# Fitting a Minibinder to a RelE/ParE Family Toxin

A protein surface that mixes aromatic rings with charges of both signs poses an awkward chemical problem. A binder must cover the nonpolar patches without stranding a charge, and any side chain that approaches an oppositely charged partner risks meeting a like charge next door. Our target, a type II toxin-antitoxin system RelE/ParE family toxin from the DPANN group of archaea, presents such a surface.

Target sequence: MKKPVAVIYVGEAKEAHLRLQKIAEEEKSKGITNSDNQRILNSLKQKEEILKSDPQYGDHIPRKYLNRKIIKKYGTDSIWRLEITGFWRALYTLTGDVVEIQALILDIMNHDDYSKLFGYRKK

The starting design is a helical minibinder of 86 residues: NEEEEEEEFFREAKNANVDDFIFLLDLAYGDEENGLEVFLRVYRRLKEANPELAREVRERLLRKGPRSSSELYRRIGRYLLREVGQ

This is the structural model for those sequences.
């Protein structure tokens, strides 16, 4: 029997997720469809379902690319990344116990911020 | 310029393991419109310089790429699927 997986938005990702939900609701009330915000939310929902079935679906970020500031910022040295839309990325970590796996969504960012986080600033 | 950036990427990536290669590719080209073209040039060179890594990169991108939310990885996946069918 497979352990249940909970997907939980924490810290900066929680605030970003709440903002996206609010913006998307406002857009829908104005008749706006298929916005970038709506596409990001839809992709997040799809990835949540995937993680519930396969928490190791993302790509594990090699430890050598996690400097001390990143580890301190997120509180872990085991970080995974997901493609959300064409140019958005989410970071998550896995934790849990014998009863449950928790996929903690640590951050949701566009590719510019994602690249800057890891010190890659070509643009 | 773009040519210097591509050379610097290849220099670092050609001796990497597959996890490093994919991570570096995503950082450098994950949001670039010409990312497929860059990948194909690098991949052809990689097959000569490090055939084992090229094979691992191909396998990883085939397994996940065609269903990715990323346009880059979908395009790469579709290309690699056509190559396998030969």
């Amino acid at each position: 029997m497979k352990k249940p997986v909970a997907v939980i938005y924490v810290g900066e990702a929680k605030e970003a997720h709440l903002r996206l939900q609010k913006i998307a609701e406002e857009e829908k009330s104005k008749g706006i469809t298929n916005s970038d915000n709506q596409r990001i939310l839809n992709s997040l929902k799809q990835k949540e379902e995937i993680l519930k079935s396969d928490p190791q679906y993302g790509d594990h970020i090699p430890r050598k690319y996690l400097n001390r500031k990143i580890i301190k910022k997120y509180g872990t040295d085991s970080i995974w990344r997901l493609e959300i839309t064409g140019f958005w990325r989410a970071l998550y970590t896995l934790t849990g116990d014998v009863v449950e796996i928790q996929a903690l969504i640590l951050d949701i960012m566009n590719h510019d911020d994602y690249s800057k986080l890891f010190g890659y600033r070509k643009k | 310029n773009e040519e210097e950036e591509e050379e610097e990427f290849f220099r670092e990536a050609k001796n990497a393991n597959v996890d490093d290669f994919i991570f570096l590719l995503d950082l450098a080209y994950g949001d670039e419109e010409n990312g497929l073209e860059v990948f194909l040039r690098v991949y052809r060179r990689l097959k000569e310089a490090n055939p084992e890594l090229a094979r691992e990169v191909r396998e990883r991108l085939l397994r996940k790429g065609p269903r990715s939310s990323s346009e880059l990885y979908r395009r790469i996946g579709r290309y690699l699927l056509r190559e396998v069918g030969q």

The binder's helix 2 lays Phe23 and Leu27 against a largely aromatic patch that includes target Tyr65, Tyr114 and Phe118, while its Asp26 faces target Arg81 and Arg89. Helix 4 and the residues after it lie along target Tyr57, Asp59 and Glu83.

All structures and binding effects here are computed, and none has been measured. Each mutant is made from the working design, the best one so far, and compared with it.

## K64G

In the presence of K64G, predicted binding to the target appears essentially unaffected. Binder Lys64, in helix 4, forms a salt bridge with target Asp59, rests against target Tyr57 and hydrogen bonds to its backbone. Glycine does none of this. However, the backbone of binder Gly30 finds target Arg89, and binder Ser69 moves onto target Tyr57, so small rearrangements may offset the loss. The working design keeps its lysine.

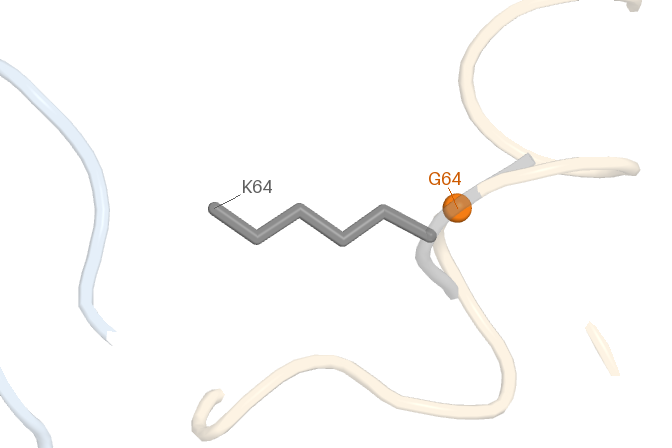
K64G, with the old binder overlaid on the new pose and no target residue near enough to draw; the close-ups show old side chains in gray, new ones in orange and target residues in blue. These views use one predicted model apiece and draw its polar contacts as dashes; a bond that most other predictions lack is treated as absent in the text.

## D26W

If D26W is made, the binder is predicted to bind the target worse. Binder Asp26 pairs with target Arg81 and Arg89, hydrogen bonds to target Tyr114 and reaches target His111 through its backbone. Tryptophan lies against the arginines, Glu83 and Tyr114 but makes none of these polar interactions. Added surface is probably a poor substitute for a carboxylate between positive charges, and the change is discarded.

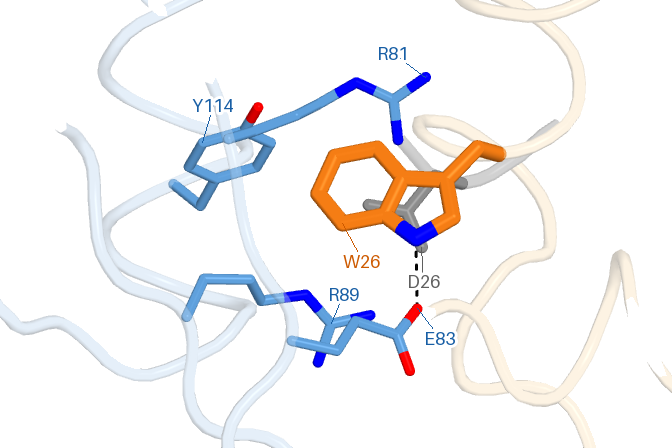
D26W beside target Arg81, Glu83, Arg89 and Tyr114.

## L27Y

If we introduce L27Y, the prediction is steady binding. Binder Leu27 nestles against target Tyr114, Phe118 and Tyr120, with a backbone hydrogen bond to Ser115. Tyrosine gives up Tyr114 and that bond, but covers Ser115, Phe118 and Tyr120 and hydrogen bonds to the Tyr120 backbone. The patch seems to accept either large side chain, and leucine stays.

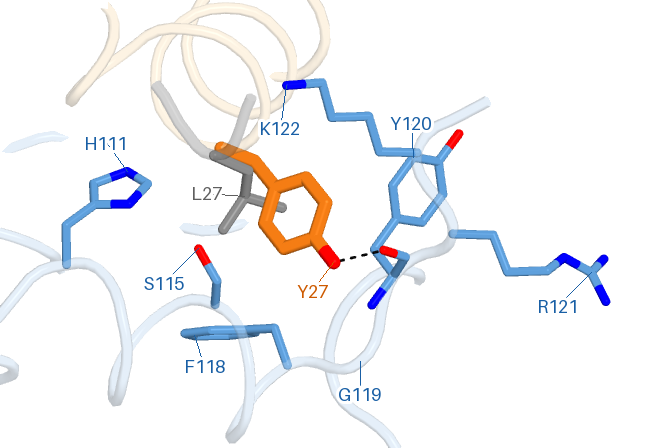
L27Y with nearby target residues, including Ser115, Phe118 and Tyr120.

## P66K

Next we evaluate P66K, which is predicted to bind more strongly than the working design. Neither proline nor lysine at this helix 4 position makes a lasting target contact, so the effect appears indirect. Nearby, binder Lys64 leaves target Tyr57 and gains a salt bridge with target Glu83, although this brings it close to the positive Arg81. Proline restricts the backbone and lacks an amide hydrogen, so replacing it may let the helix settle differently. P66K is carried into the working design.

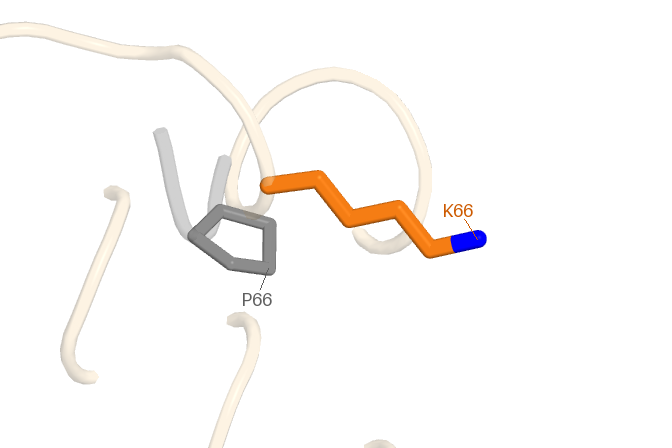
P66K, with no target residue near enough to draw.

## F23R and A28S

In the presence of F23R and A28S, predicted binding appears greatly diminished. Binder Phe23 had been seated among target Ile61, Pro62, Tyr65, Arg81 and Phe118, and binder Ala28 had touched target Tyr120. The mutant cannot be placed reliably on the target, so its contacts are unknown. Putting a positive charge in a mostly nonpolar hollow beside Arg81 is a plausible cause, but the serine may contribute. Neither change is kept.

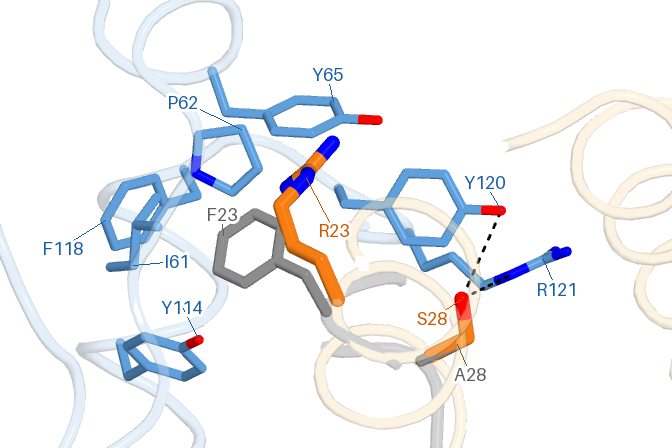
F23R and A28S near target Ile61, Pro62, Tyr65, Phe118 and Tyr120.

## D26E

If D26E is made, the binder is expected to bind much worse. Glutamate retains the aspartate's salt bridges to target Arg81 and Arg89 and its backbone bond to His111, but loses the hydrogen bond to Tyr114. Binder Lys64 also parts from target Glu83, and binder Asp31 from target Lys122. The extra methylene apparently disturbs a close geometric fit, so conserving charge need not conserve an interaction network. Aspartate stays.

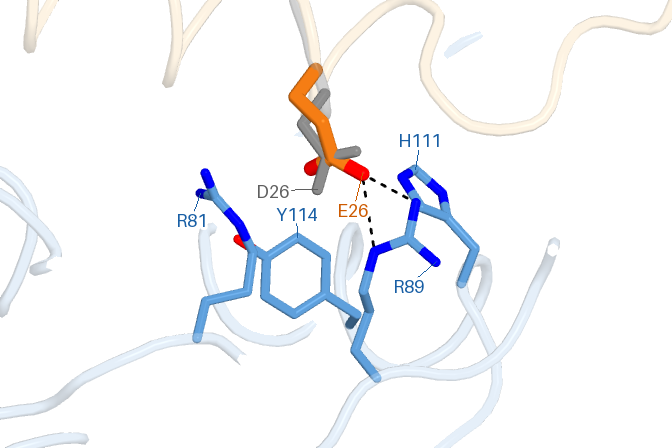
D26E with target Arg81, Arg89, His111 and Tyr114.

## A28P

If we introduce A28P, we see little difference in computed binding. Proline touches target Tyr120 just as alanine does. Although proline often disrupts helices, position 28 lies near the end of the binder's helix 2, where it may cost little. The change is not adopted.

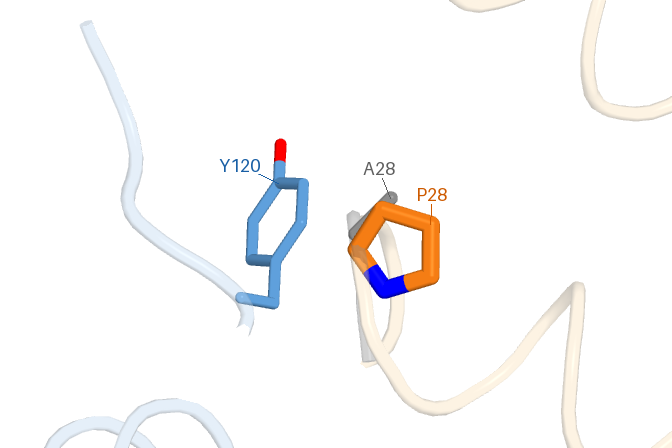
A28P next to target Tyr120.

## R60Y and K64L

The mutant combining R60Y and K64L is predicted to bind more weakly than the working design. Binder Arg60 only grazes target Asp59, and the tyrosine replacing it forms a hydrogen bond there. Leucine, however, abandons the salt bridges from binder Lys64 to target Asp59 and Glu83. Removing both positive charges from this face of helix 4 probably suits those acids poorly, though we cannot apportion the loss. K64G was tolerated, but with Arg60 present and before the Glu83 bridge existed. Both changes are discarded.

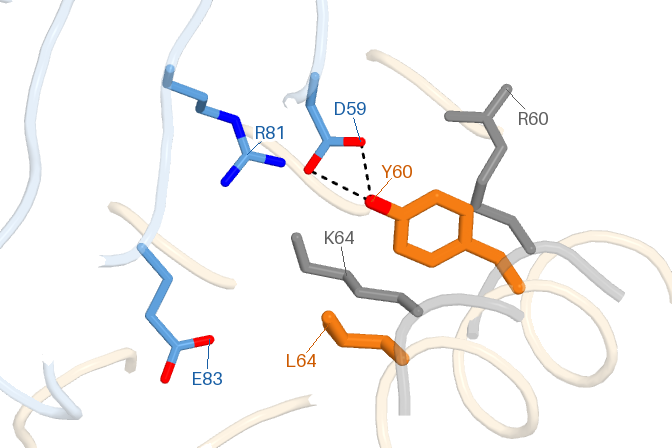
R60Y and K64L opposite target Asp59, Arg81 and Glu83.

## E32H

In the presence of E32H, modelled binding appears about the same. Binder Glu32, in the loop after helix 2, forms a salt bridge with target Lys122, whereas histidine finds no regular partner. Meanwhile, binder Arg60 pairs with target Asp59. The loop's bridge may be worth little, or its loss may be compensated. Glutamate remains.

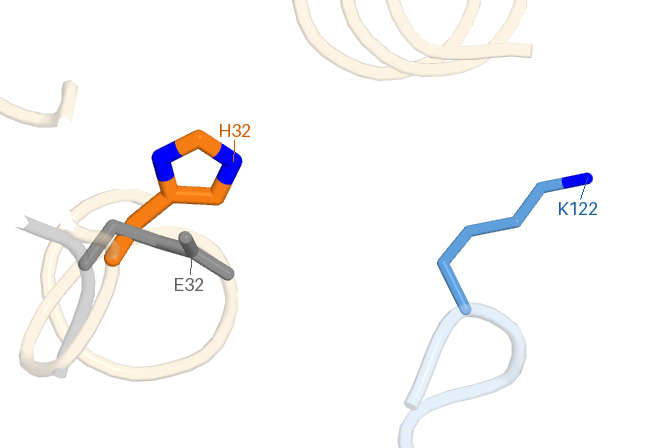
E32H near target Lys122.

## D26E and E33Q

If D26E and E33Q are made together, the binder is predicted to bind far worse. Binder Gln33 reaches target Phe87, a contact that the glutamate in this loop did not make. Binder Glu26 again keeps the arginine salt bridges and misses target Tyr114. Since D26E alone gives a large loss, it is the likely cause here, and the glutamine does not rescue it. Neither change goes forward.

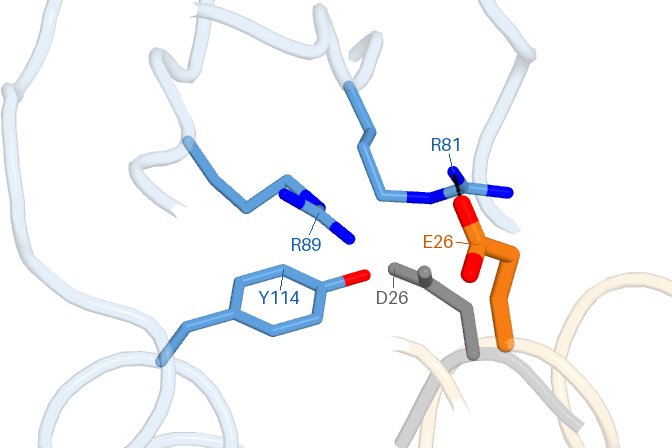
D26E in the double mutant, with target Arg81, Arg89 and Tyr114.

## R60D

If we introduce R60D, the model gives looser binding. The arginine's glancing contact with target Asp59 disappears, and aspartate makes no lasting contact in its place. So small a difference hardly explains the result, but charges act at a distance, and an acid on helix 4 may be repelled by Asp59. Arginine is retained.

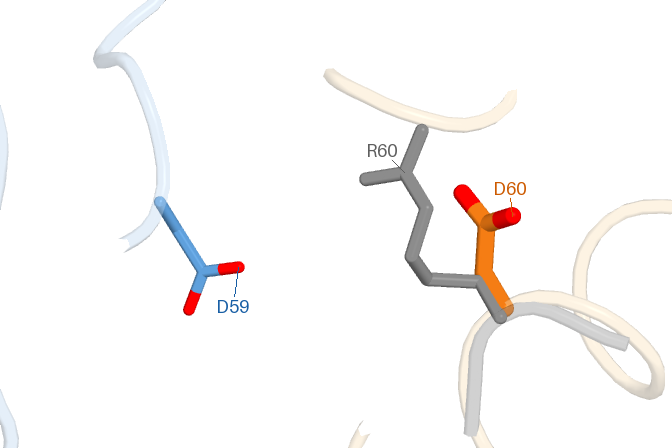
R60D opposite target Asp59.

## F23A and Y73W

Evaluating F23A with Y73W, we find a binder predicted to bind much more weakly. Alanine reaches only target Tyr65, leaving Ile61, Pro62, Arg81 and Phe118 without the ring that covered them. In the binder's helix 5, tryptophan preserves the tyrosine's contact with target Glu83 and adds a hydrogen bond to it. The emptied hollow is the more persuasive explanation, although neither change is tested alone. The pair is dropped.

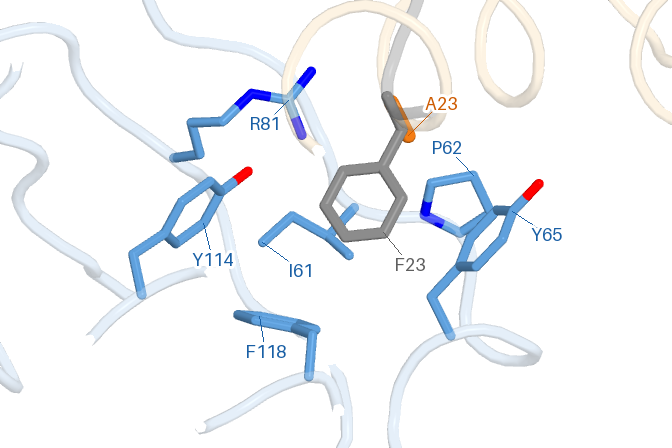
F23A in the double mutant, among target Ile61, Pro62, Tyr65, Arg81 and Phe118.

## L27E

In the presence of L27E, predicted binding appears diminished. Glutamate gains a salt bridge with target Arg81 and a hydrogen bond to Tyr114, but loses the leucine's contact with Phe118 and its backbone bond to Ser115. Binder Asp26 also releases target His111. Leucine and tyrosine both cover Phe118, which suggests that nonpolar surface is worth more here than another ion pair, particularly since burying a carboxylate means stripping away its water. Leucine stays.

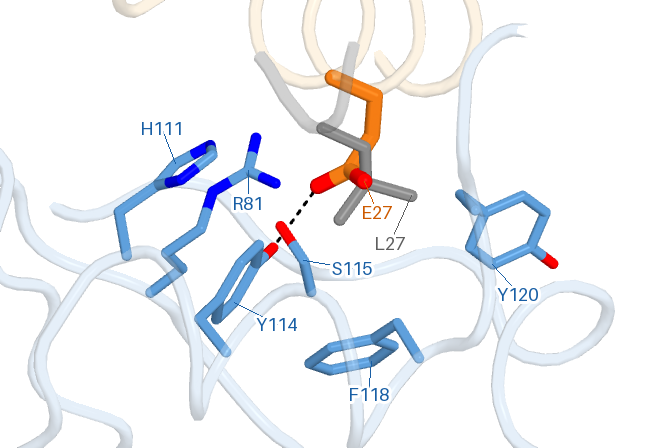
L27E with target Arg81, Tyr114, Ser115, Phe118 and Tyr120.

## K64R

If K64R is made, the binder is expected to bind far worse. Like the lysine, arginine pairs with target Asp59 and lies near the positive Arg81, but it fails to bridge to Glu83. The backbone of binder Arg67 also loses its bond to target Tyr57. The broad guanidinium group may keep the repulsion while forfeiting some attraction. Given that glycine was tolerated in the starting design, these contacts do not fully explain so large a loss. Lysine is retained.

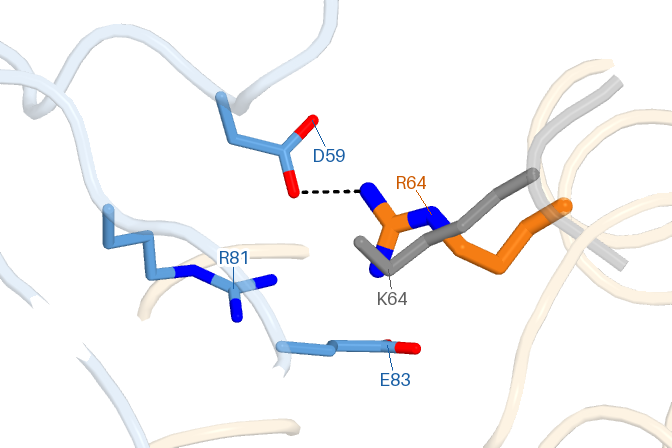
K64R with target Asp59, Arg81 and Glu83.

## F23M and A28R

If we introduce F23M and A28R, the prediction is tighter binding. Methionine preserves the phenylalanine's contacts with target Ile61, Pro62, Tyr65 and Phe118, though not Arg81, and arginine replaces alanine against target Tyr120. Binder Asp26 now packs against target Tyr114, binder Leu27 reaches target Tyr65, and binder Arg60 bridges to target Asp59. A flexible methionine may let helix 2 reseat, and arginine offers the Tyr120 ring a longer side chain, but we cannot credit either separately. Both enter the working design.

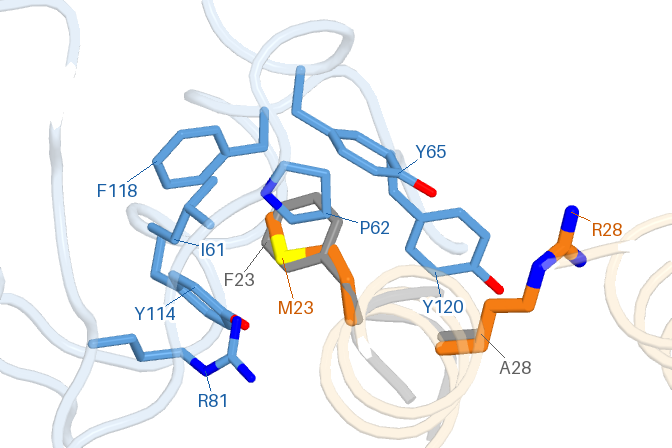
F23M and A28R with target Ile61, Pro62, Tyr65, Phe118 and Tyr120.

## M23F and R67Y

The mutant carrying M23F and R67Y is predicted to bind about as strongly as the working design. The restored phenylalanine touches the same target residues as methionine. In helix 4, tyrosine keeps the arginine's packing and backbone bond with target Tyr57, loses Ile50 and adds a backbone bond to Lys47. Position 23 thus seems to accept either large nonpolar residue, unless the changes mask each other. The working design is left as it is.

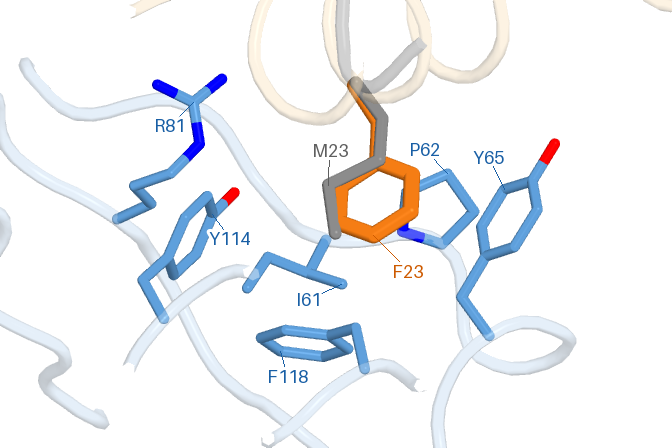
M23F in the double mutant, among target Ile61, Pro62, Tyr65 and Phe118.

## The resulting design

The best design overall carries F23M, A28R and P66K. It is predicted to bind better than the starting design, and its interface is modelled with confidence.

Final sequence: NEEEEEEEFFREAKNANVDDFIMLLDLRYGDEENGLEVFLRVYRRLKEANPELAREVRERLLRKGKRSSSELYRRIGRYLLREVGQ

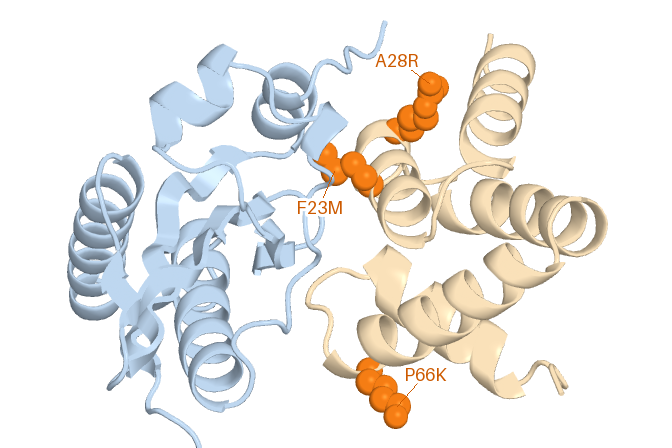
The whole final complex, with the target in pale blue, the binder in pale orange and the side chains that differ from the start as orange spheres.

## What this target wants

The predictions favor a binder whose helix 2 supplies both nonpolar bulk and a precisely placed charge. Position 23 is best filled by methionine or phenylalanine, covering target Ile61, Pro62, Tyr65 and Phe118; mutants containing alanine or arginine there fare very poorly. Position 27 suits leucine or tyrosine against target Phe118, and glutamate is disfavored. Position 26 calls for aspartate, which engages target Arg81, Arg89 and Tyr114 together in a way that neither glutamate nor tryptophan reproduces.

On helix 4, the predictions favor positive charge facing target Asp59 and Glu83, with arginine at 60 and lysine at 64, and they prefer lysine to proline at the noncontacting position 66. An acid at 60 and arginine at 64 are best avoided. Positions 28 and 32 appear more permissive, with Arg28 against target Tyr120 in the best design. Throughout, the modelled interface favors filling the aromatic patch and matching each charged site in side-chain length and shape as well as in sign.